# Design review: a minibinder against a bacterial cyclophilin-like domain

The binder covered a tyrosine-rich surface of strands and loops on a bacterial cyclophilin-like domain-containing protein. This patch offered aromatic rings for packing, with polar side chains and exposed backbone for hydrogen bonding.

Target sequence: MKVTVGEHTFYATFAENPSADEFQELLSQGAITVEMQDYGGFEKVGSLDTELTRTDERITTEPGDVILYQGDQITIYYGTNTWNFTRLAKIDDPEGLKEKLGSGTIQATFSLE

Starting binder, 63 residues: QPPAAARREVAVLRRLAKKYGGRNALDFIAEFVESGMTLEEYARENPDVQEELVKRALRELNQ

In silico complex, binder last:
Amino acid sequence: MKVTVGEHTFYATFAENPSADEFQELLSQGAITVEMQDYGGFEKVGSLDTELTRTDERITTEPGDVILYQGDQITIYYGTNTWNFTRLAKIDDPEGLKEKLGSGTIQATFSLE
Amino acid sequence: QPPAAARREVAVLRRLAKKYGGRNALDFIAEFVESGMTLEEYARENPDVQEELVKRALRELNQ
């Protein structure tokens, strides 16, 4: 998976679960661009236009975690948060991720390649 | 749980939620209220849940 934010490109590995499989199928139909906002000082959050199957588990997030919240919200974590979440993917090299994502509202483009 | 103590804990949590609690903070507050615990008891039983939000709220409540 690829995520593009401004000048930065991140490569991520899909999680192994039904929700991540659905997300991969969604991206096979075309790249999606999501407007994302900061919450809590540890995540960027935006809405999907559709709802995916949930595979929730108790998760303490790490920088690079790409998470589905409540089936219709996609998140990129640059910090830690513990709740019931669905794993979609993990950014392979999360070094400097918060700075590379930038402050404020961003446009993130998700694609298979 | 005494109504006044619960109201104060919830008010502090709600005020701090956006900065420290993430998108899921209001869902957390609802579950905390339904637990019937004090915030201190909840934190002791669930030390990793909403850790930064809870830590800052307890600090303020204990002033």
């Amino acid at each position: 998976m690829k995520v593009t934010v401004g000048e930065h490109t991140f490569y991520a590995t899909f999680a192994e679960n039904p929700s991540a499989d659905e997300f991969q199928e969604l991206l096979s139909q075309g790249a999606i661009t999501v407007e994302m906002q900061d919450y809590g000082g540890f995540e960027k959050v935006g809405s999907l236009d559709t709802e995916l199957t949930r595979t929730d588990e108790r998760i303490t997030t790490e920088p690079g975690d790409v998470i589905l919240y409540q089936g219709d919200q996609i998140t990129i974590y640059y910090g830690t948060n513990t709740w019931n979440f669905t794993r979609l993917a993990k950014i392979d090299d999360p070094e400097g991720l918060k700075e590379k994502l930038g402050s404020g509202t961003i446009q993130a483009t998700f694609s298979l390649e | 749980q005494p109504p006044a103590a619960a109201r104060r804990e919830v008010a502090v949590l709600r005020r701090l939620a956006k900065k420290y609690g993430g998108r899921n903070a209001l869902d957390f507050i609802a579950e905390f209220v339904e637990s019937g615990m004090t915030l201190e008891e909840y934190a002791r039983e669930n030390p990793d849940v909403q850790e930064e939000l809870v830590k800052r709220a307890l600090r303020e409540l204990n002033q």

Initially, binder Lys18 and Arg23 lay along target Tyr39, Gly40 and Glu43, while binder Asn24 and Asp27 met target Tyr69. Binder Asn24, Phe28, Glu31 and Val49 gathered around target Trp83, and binder Asp48 reached target Arg58 and Thr82. All structures and outcomes here were computed, and none came from an assay. Each step mutated the template, meaning the best binder up to that point.

## 1. Gly21Ala

Gly21, in the loop after the binder's first helix, only grazed target Gly40 and Phe42. With alanine there, the design ranked lower. No reliable pose emerged, suggesting that the turn lacked room for a methyl group or needed glycine's backbone freedom.

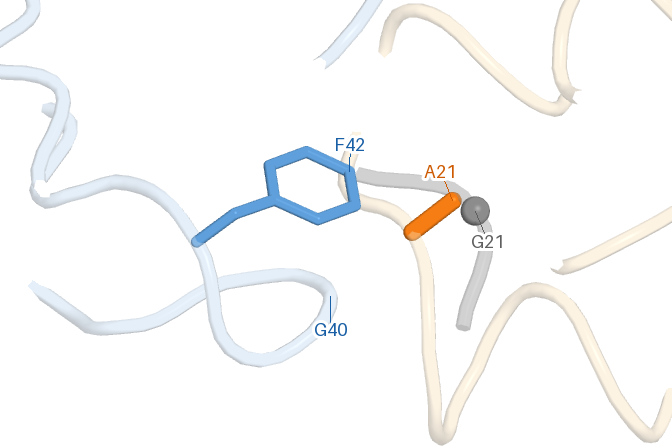
Gly21Ala overlaid on the template pose near target Gly40 and Phe42, with the old side chain gray, the new one orange and target residues blue. Only one of the repeated predictions is pictured each time, with dashes for its possible hydrogen bonds; the text goes by what most predictions agree on, which may be fewer bonds.

## 2. Arg23Val

Loop residue Arg23 hydrogen-bonded to target Tyr39 and Gln73, lay against both as well as Val45 and Tyr69, and bonded through its backbone to Glu43. Computed binding went up with valine, which entered the template. Val23 kept the backbone bond and nestled against target Glu43, Val45 and Tyr69. A compact hydrophobic group probably suited this patch better than a long, flexible, charged one.

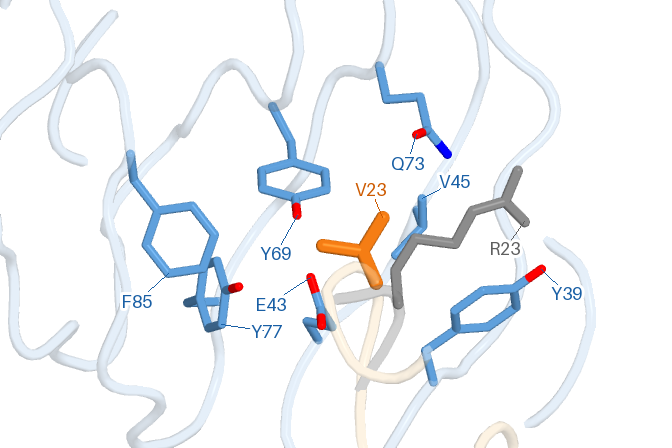
Arg23Val among target Tyr39, Glu43, Val45, Tyr69 and Gln73.

## 3. Gly21Tyr

Tyrosine replaced the loop glycine that skimmed target Gly40 and Phe42. The predicted effect was strongly negative, and the binder could not be placed with confidence. Since both a small and a large side chain had cost rank, the turn likely depended on glycine itself.

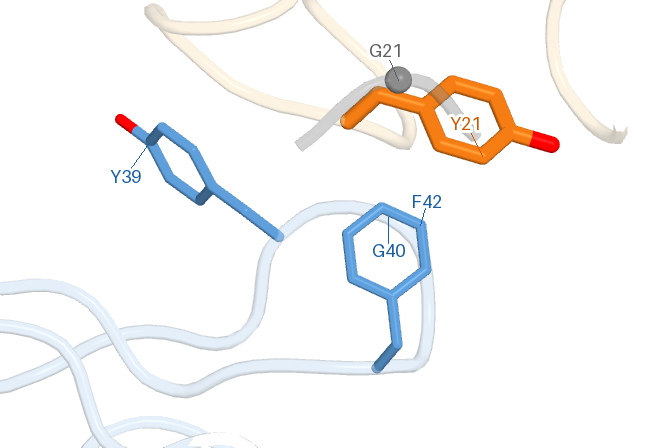
Gly21Tyr overlaid on the template pose near target Tyr39, Gly40 and Phe42.

## 4. Ala4Glu

Ala4 sat early in the first helix, with no lasting target contact. The glutamate variant was a better predicted binder and became the template. Glu4 made no steady contact either, so the interface did not explain the gain. A negative charge near a helix's amino terminus can stabilize it, which may have helped.

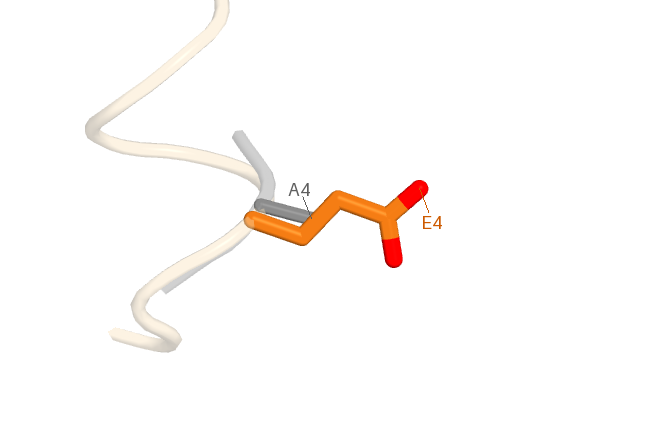
Ala4Glu, with no target residue close enough to show.

## 5. Tyr20Lys

Tyr20 ended the first helix and lightly touched target Gly40 and Phe42. Lysine sharply reduced predicted binding and left no dependable pose. Such faint contacts hardly accounted for the loss, so the ring may instead have braced the binder's own fold beside the loop.

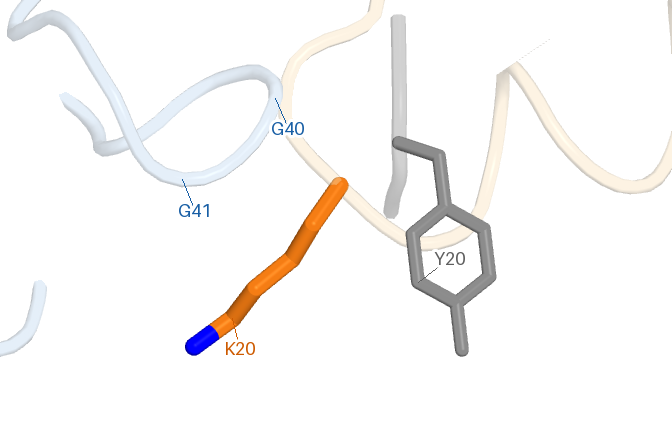
Tyr20Lys overlaid on the template pose near target Gly40 and Gly41.

## 6. Glu31Asp + Gln50Asn

Both mutations shortened a side chain by one methylene. Glu31, in the second helix, rested on target Trp83, and loop residue Gln50 brushed target Asn81. The pair ranked far higher, and both were carried forward.

Asp31 still leaned on Trp83, while the backbone of Asn50 now hydrogen-bonded to Asn81. Nearby, binder Asp48 gained a backbone-to-backbone bond with target Thr82, and binder Val49 packed against that threonine. The loop appeared to have seated more snugly, although this step alone could not apportion the credit.

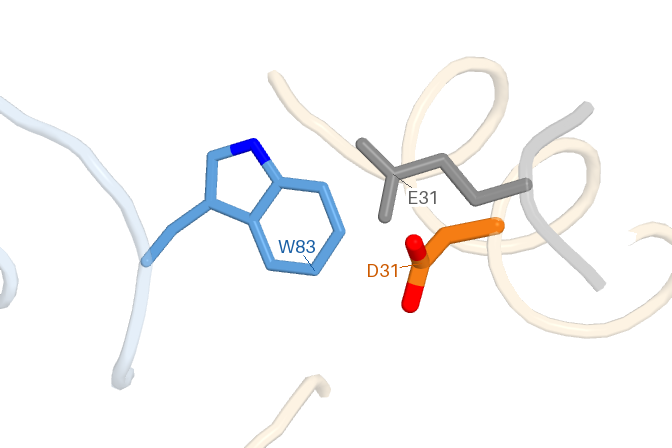
Glu31Asp beside target Trp83.

## 7. Asp27Tyr + Asn50Thr

Asp27, in the second helix, hydrogen-bonded to target Tyr69 and Gln70, and Asn50 held its backbone bond to target Asn81. Computed binding fell steeply when both were replaced, and the pose became uncertain. Tyrosine may have crowded a small polar site, or branched threonine may have distorted the loop.

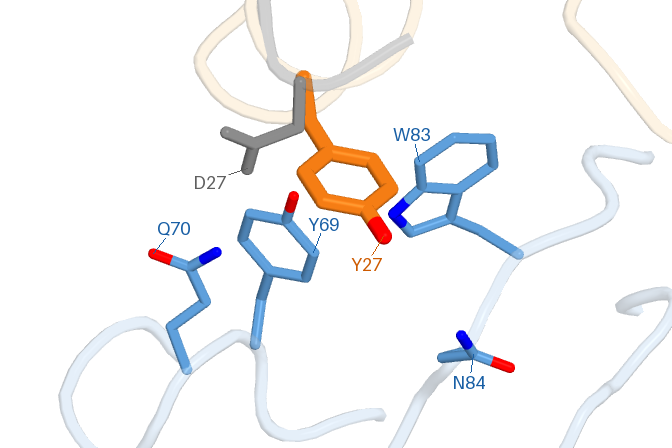
Asp27Tyr overlaid on the template pose near target Tyr69, Gln70, Trp83 and Asn84.

## 8. Asp27Met + Asp48Glu

This step removed the carboxylate facing target Tyr69 and Gln70 and lengthened Asp48, whose backbone paired with that of target Thr82. The result was a much poorer predicted binder, without a trustworthy pose. Methionine could not reproduce aspartate's hydrogen bonds, a plausible cause, though Glu48 may have contributed.

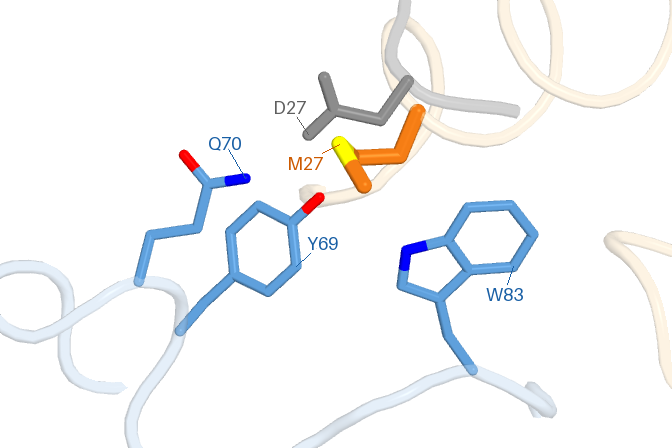
Asp27Met overlaid on the template pose near target Tyr69, Gln70 and Trp83.

## 9. Lys19Glu

Lys19, late in the first helix, made only glancing contact with target Gly40. Reversing its charge had a large negative predicted effect. Glu19 grazed target Gly40 and Gly41, and binder Asp48 gained a backbone hydrogen bond to target Thr82, neither of which explained the drop. Repulsion from the acidic target was one possibility.

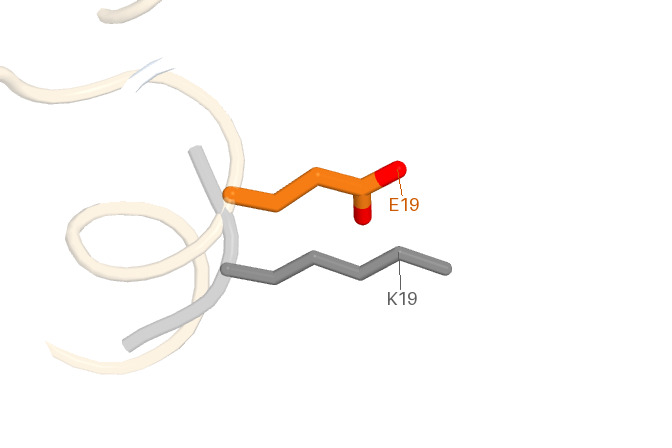
Lys19Glu, with no target residue near enough to be drawn.

## 10. Gly22Asn

Loop residue Gly22 passed lightly over target Tyr39, Gly40, Phe42 and Glu43. The asparagine variant ranked far lower and had no well-defined placement. Asparagine often tolerates glycine-like turn geometry, so lack of room against the target seemed a reasonable explanation.

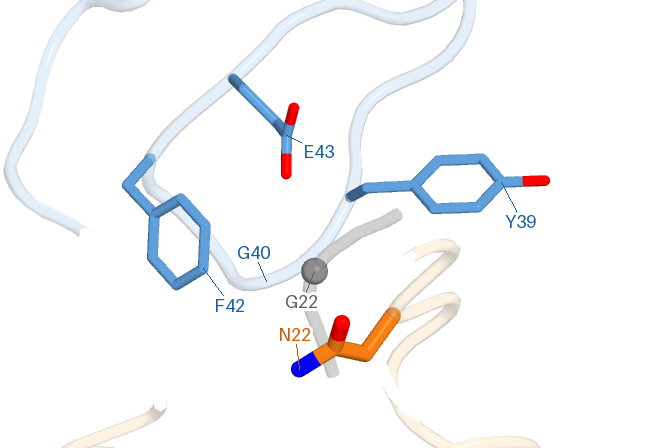
Gly22Asn overlaid on the template pose near target Tyr39, Gly40, Phe42 and Glu43.

## 11. Tyr20Glu + Phe28Tyr

Tyr20 just reached target Gly40, while Phe28, in the second helix, lay against target Trp83. Predicted binding was greatly reduced, with no convincing pose. Losing the ring at position 20 may have sufficed, as in step 5, so the effect of the added hydroxyl at 28 remained unknown.

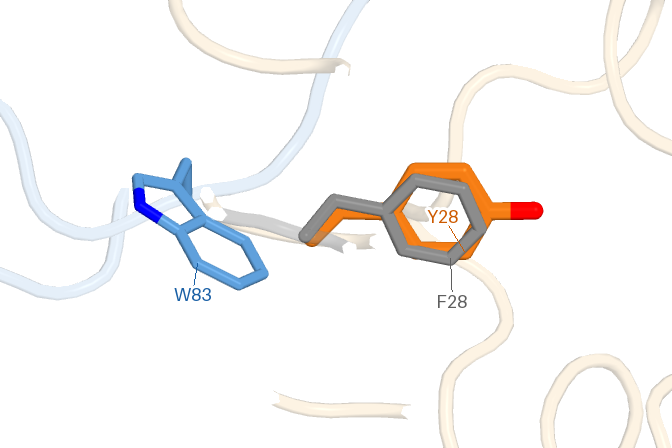
Phe28Tyr overlaid on the template pose beside target Trp83.

## 12. Lys19Arg + Tyr20Lys

These neighbors at the end of the first helix each brushed target Gly40. Mutating them together sent computed binding far down and left the complex unresolved. Arginine preserved the charge at 19, whereas Tyr20Lys had already been costly alone and was the likelier cause.

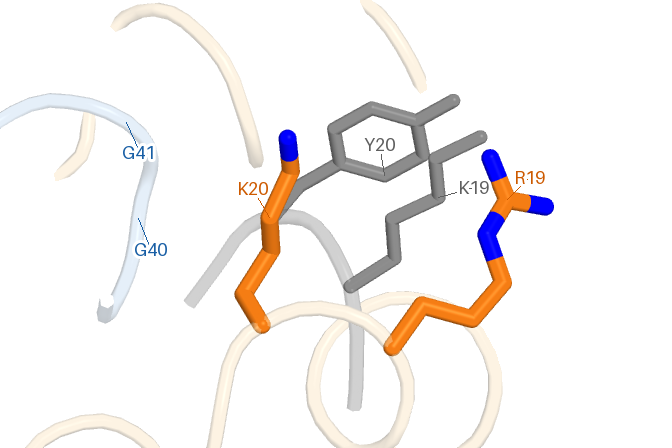
Lys19Arg + Tyr20Lys overlaid on the template pose near target Gly40 and Gly41.

## 13. Arg56His

Arg56 lay in the fourth helix and had no persistent target contact. Histidine made the design a far poorer predicted binder. His56 also stayed off the interface, but binder Asp48 and Asn50 lost their backbone bonds with target Thr82 and Asn81, and binder Val49 came off Thr82. Meanwhile, binder Lys18 gained packing with target Tyr39 and a backbone bond with Gly40. Arg56 may therefore have supported the 48–50 loop from within the binder.

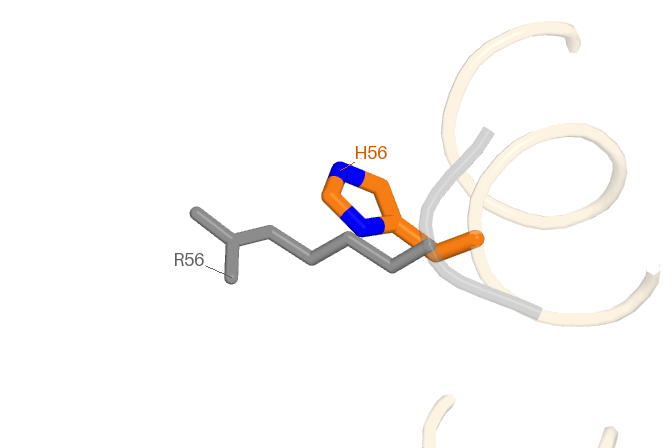
Arg56His, with no target residue close enough to show.

## 14. Val49Thr

Loop residue Val49 sat against target Thr82 and Trp83. Threonine left predicted binding essentially unchanged, so the template kept valine. Thr49 still met Trp83 and hydrogen-bonded to the Thr82 backbone, while binder Asp48 gained a backbone bond to Thr82. The similarly shaped side chain apparently traded packing for a polar contact of comparable value.

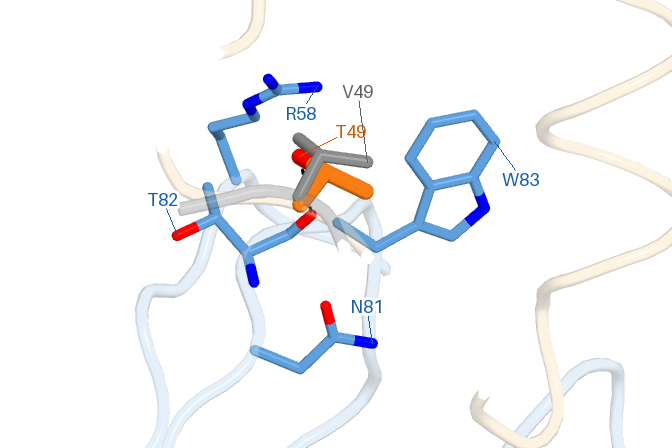
Val49Thr among target Arg58, Asn81, Thr82 and Trp83.

## 15. Asn50Gln

Asn50, whose backbone bonded to target Asn81, reverted to glutamine while Asp31 stayed. The design ranked much lower. Gln50 merely grazed Asn81, and target Thr82 lost its backbone pairing with binder Asp48 and its packing with binder Val49, with Asp48 now resting against it instead. This reversal isolated position 50 and suggested that asparagine had driven much of the gain in step 6 by shaping the loop.

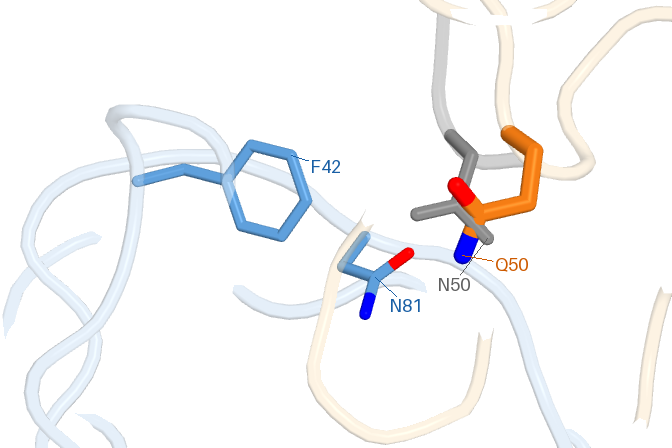
Asn50Gln near target Phe42 and Asn81.

## 16. Phe28Thr + Asn50Gln

Threonine replaced the ring lying on target Trp83, alongside the same reversion next to target Asn81. The predicted effect was heavily negative. Thr28 scarcely reached Trp83, and the 48–50 loop shed the same contacts as in step 15, although binder Asn24 gained packing with target Phe85. Gln50 could have explained the fall alone, leaving the cost of the missing ring uncertain.

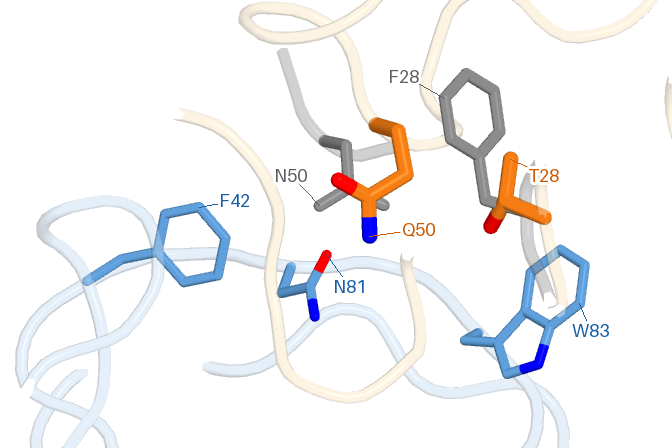
Phe28Thr + Asn50Gln near target Phe42, Asn81 and Trp83.

## 17. Asp27Met + Asp48Ser

Asp27 bonded to target Tyr69 and Gln70, and Asp48 paired backbones with target Thr82. Without these acids, computed binding dropped sharply and no credible pose remained. The mutation shared with step 8 pointed toward Asp27Met, but neither position had been changed alone.

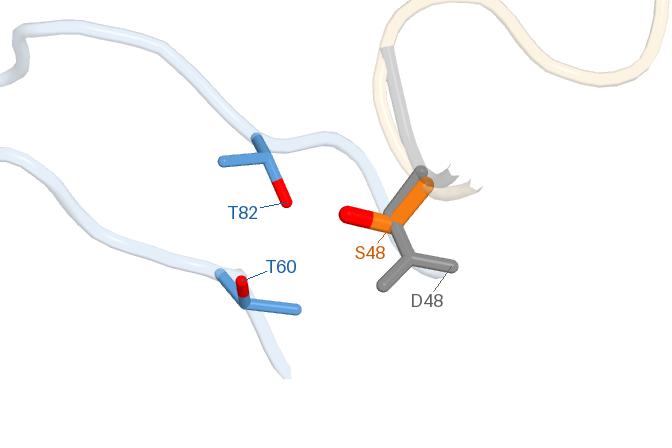
Asp48Ser overlaid on the template pose near target Thr60 and Thr82.

## 18. Gly22Gln

Glutamine took the place of the glycine skirting target Tyr39, Gly40, Phe42 and Glu43. This variant ranked far below the template and could not be positioned reliably. As with asparagine, a side chain probably obstructed the loop's close approach or strained its turn.

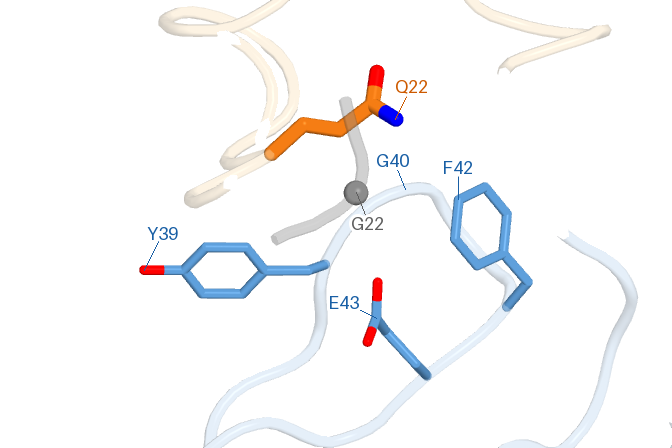
Gly22Gln overlaid on the template pose near target Tyr39, Gly40, Phe42 and Glu43.

## 19. Phe28Met + Asp31Asn

Phe28 and Asp31 both pressed against target Trp83 from the second helix. Predicted binding was severely reduced by the pair, and the binder's placement was unclear. Exchanging a rigid ring for a flexible chain may have loosened the packing, though the lost charge at 31 could also have mattered.

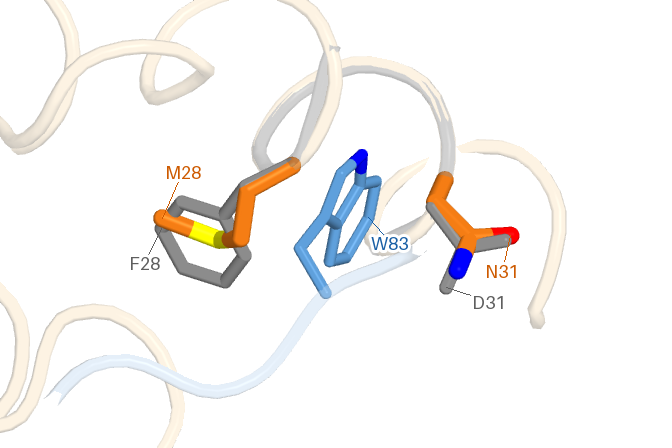
Phe28Met + Asp31Asn overlaid on the template pose beside target Trp83.

## The resulting design and the target's preferences

The best design was the template from step 6, carrying Ala4Glu + Arg23Val + Glu31Asp + Gln50Asn. It ranked far above the start and had a confidently predicted interface.

Final binder: QPPEAARREVAVLRRLAKKYGGVNALDFIADFVESGMTLEEYARENPDVNEELVKRALRELNQ

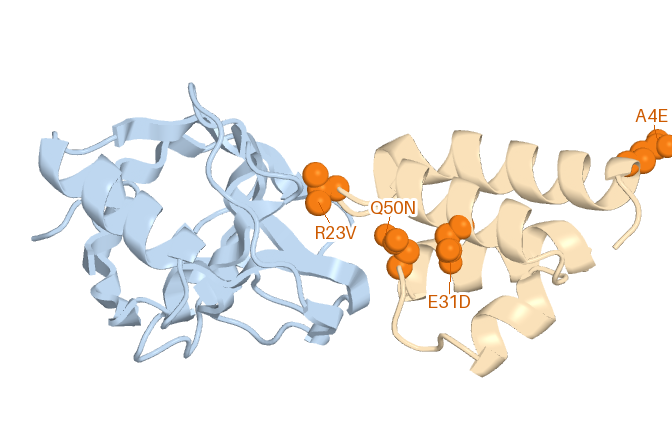
The whole final complex, with the target pale blue, the binder pale orange and the side chains of Ala4Glu + Arg23Val + Glu31Asp + Gln50Asn as orange spheres.

The predictions favored a close-fitting turn with glycine at binder positions 21 and 22, where Gly21 paired backbones with target Gly40. At 23 they preferred compact, hydrophobic valine against target Glu43, Val45 and Tyr69. Short polar side chains supplied the central hydrogen bonds: binder Asn24, never varied, to target Asn81, and binder Asp27 to target Tyr69 and Gln70.

Target Trp83 was the packing hub, surrounded by binder Asn24, aromatic Phe28, short Asp31 and a small branched residue at 49, either valine or threonine. The 48–50 loop held target Asn81 and Thr82 largely through its backbone and did best with asparagine at 50. The preferences at binder positions 27, 28, 31 and 48 were less certain because they rested on paired mutations.

Outside the main contacts, the predictions favored binder Glu4, Lys19, Tyr20 and Arg56, probably for their charge or structural support. They argued against adding side chains to the glycine turn, placing an acid at 19, removing the ring at 20, putting bulky groups at 27 or lengthening the amide at 50.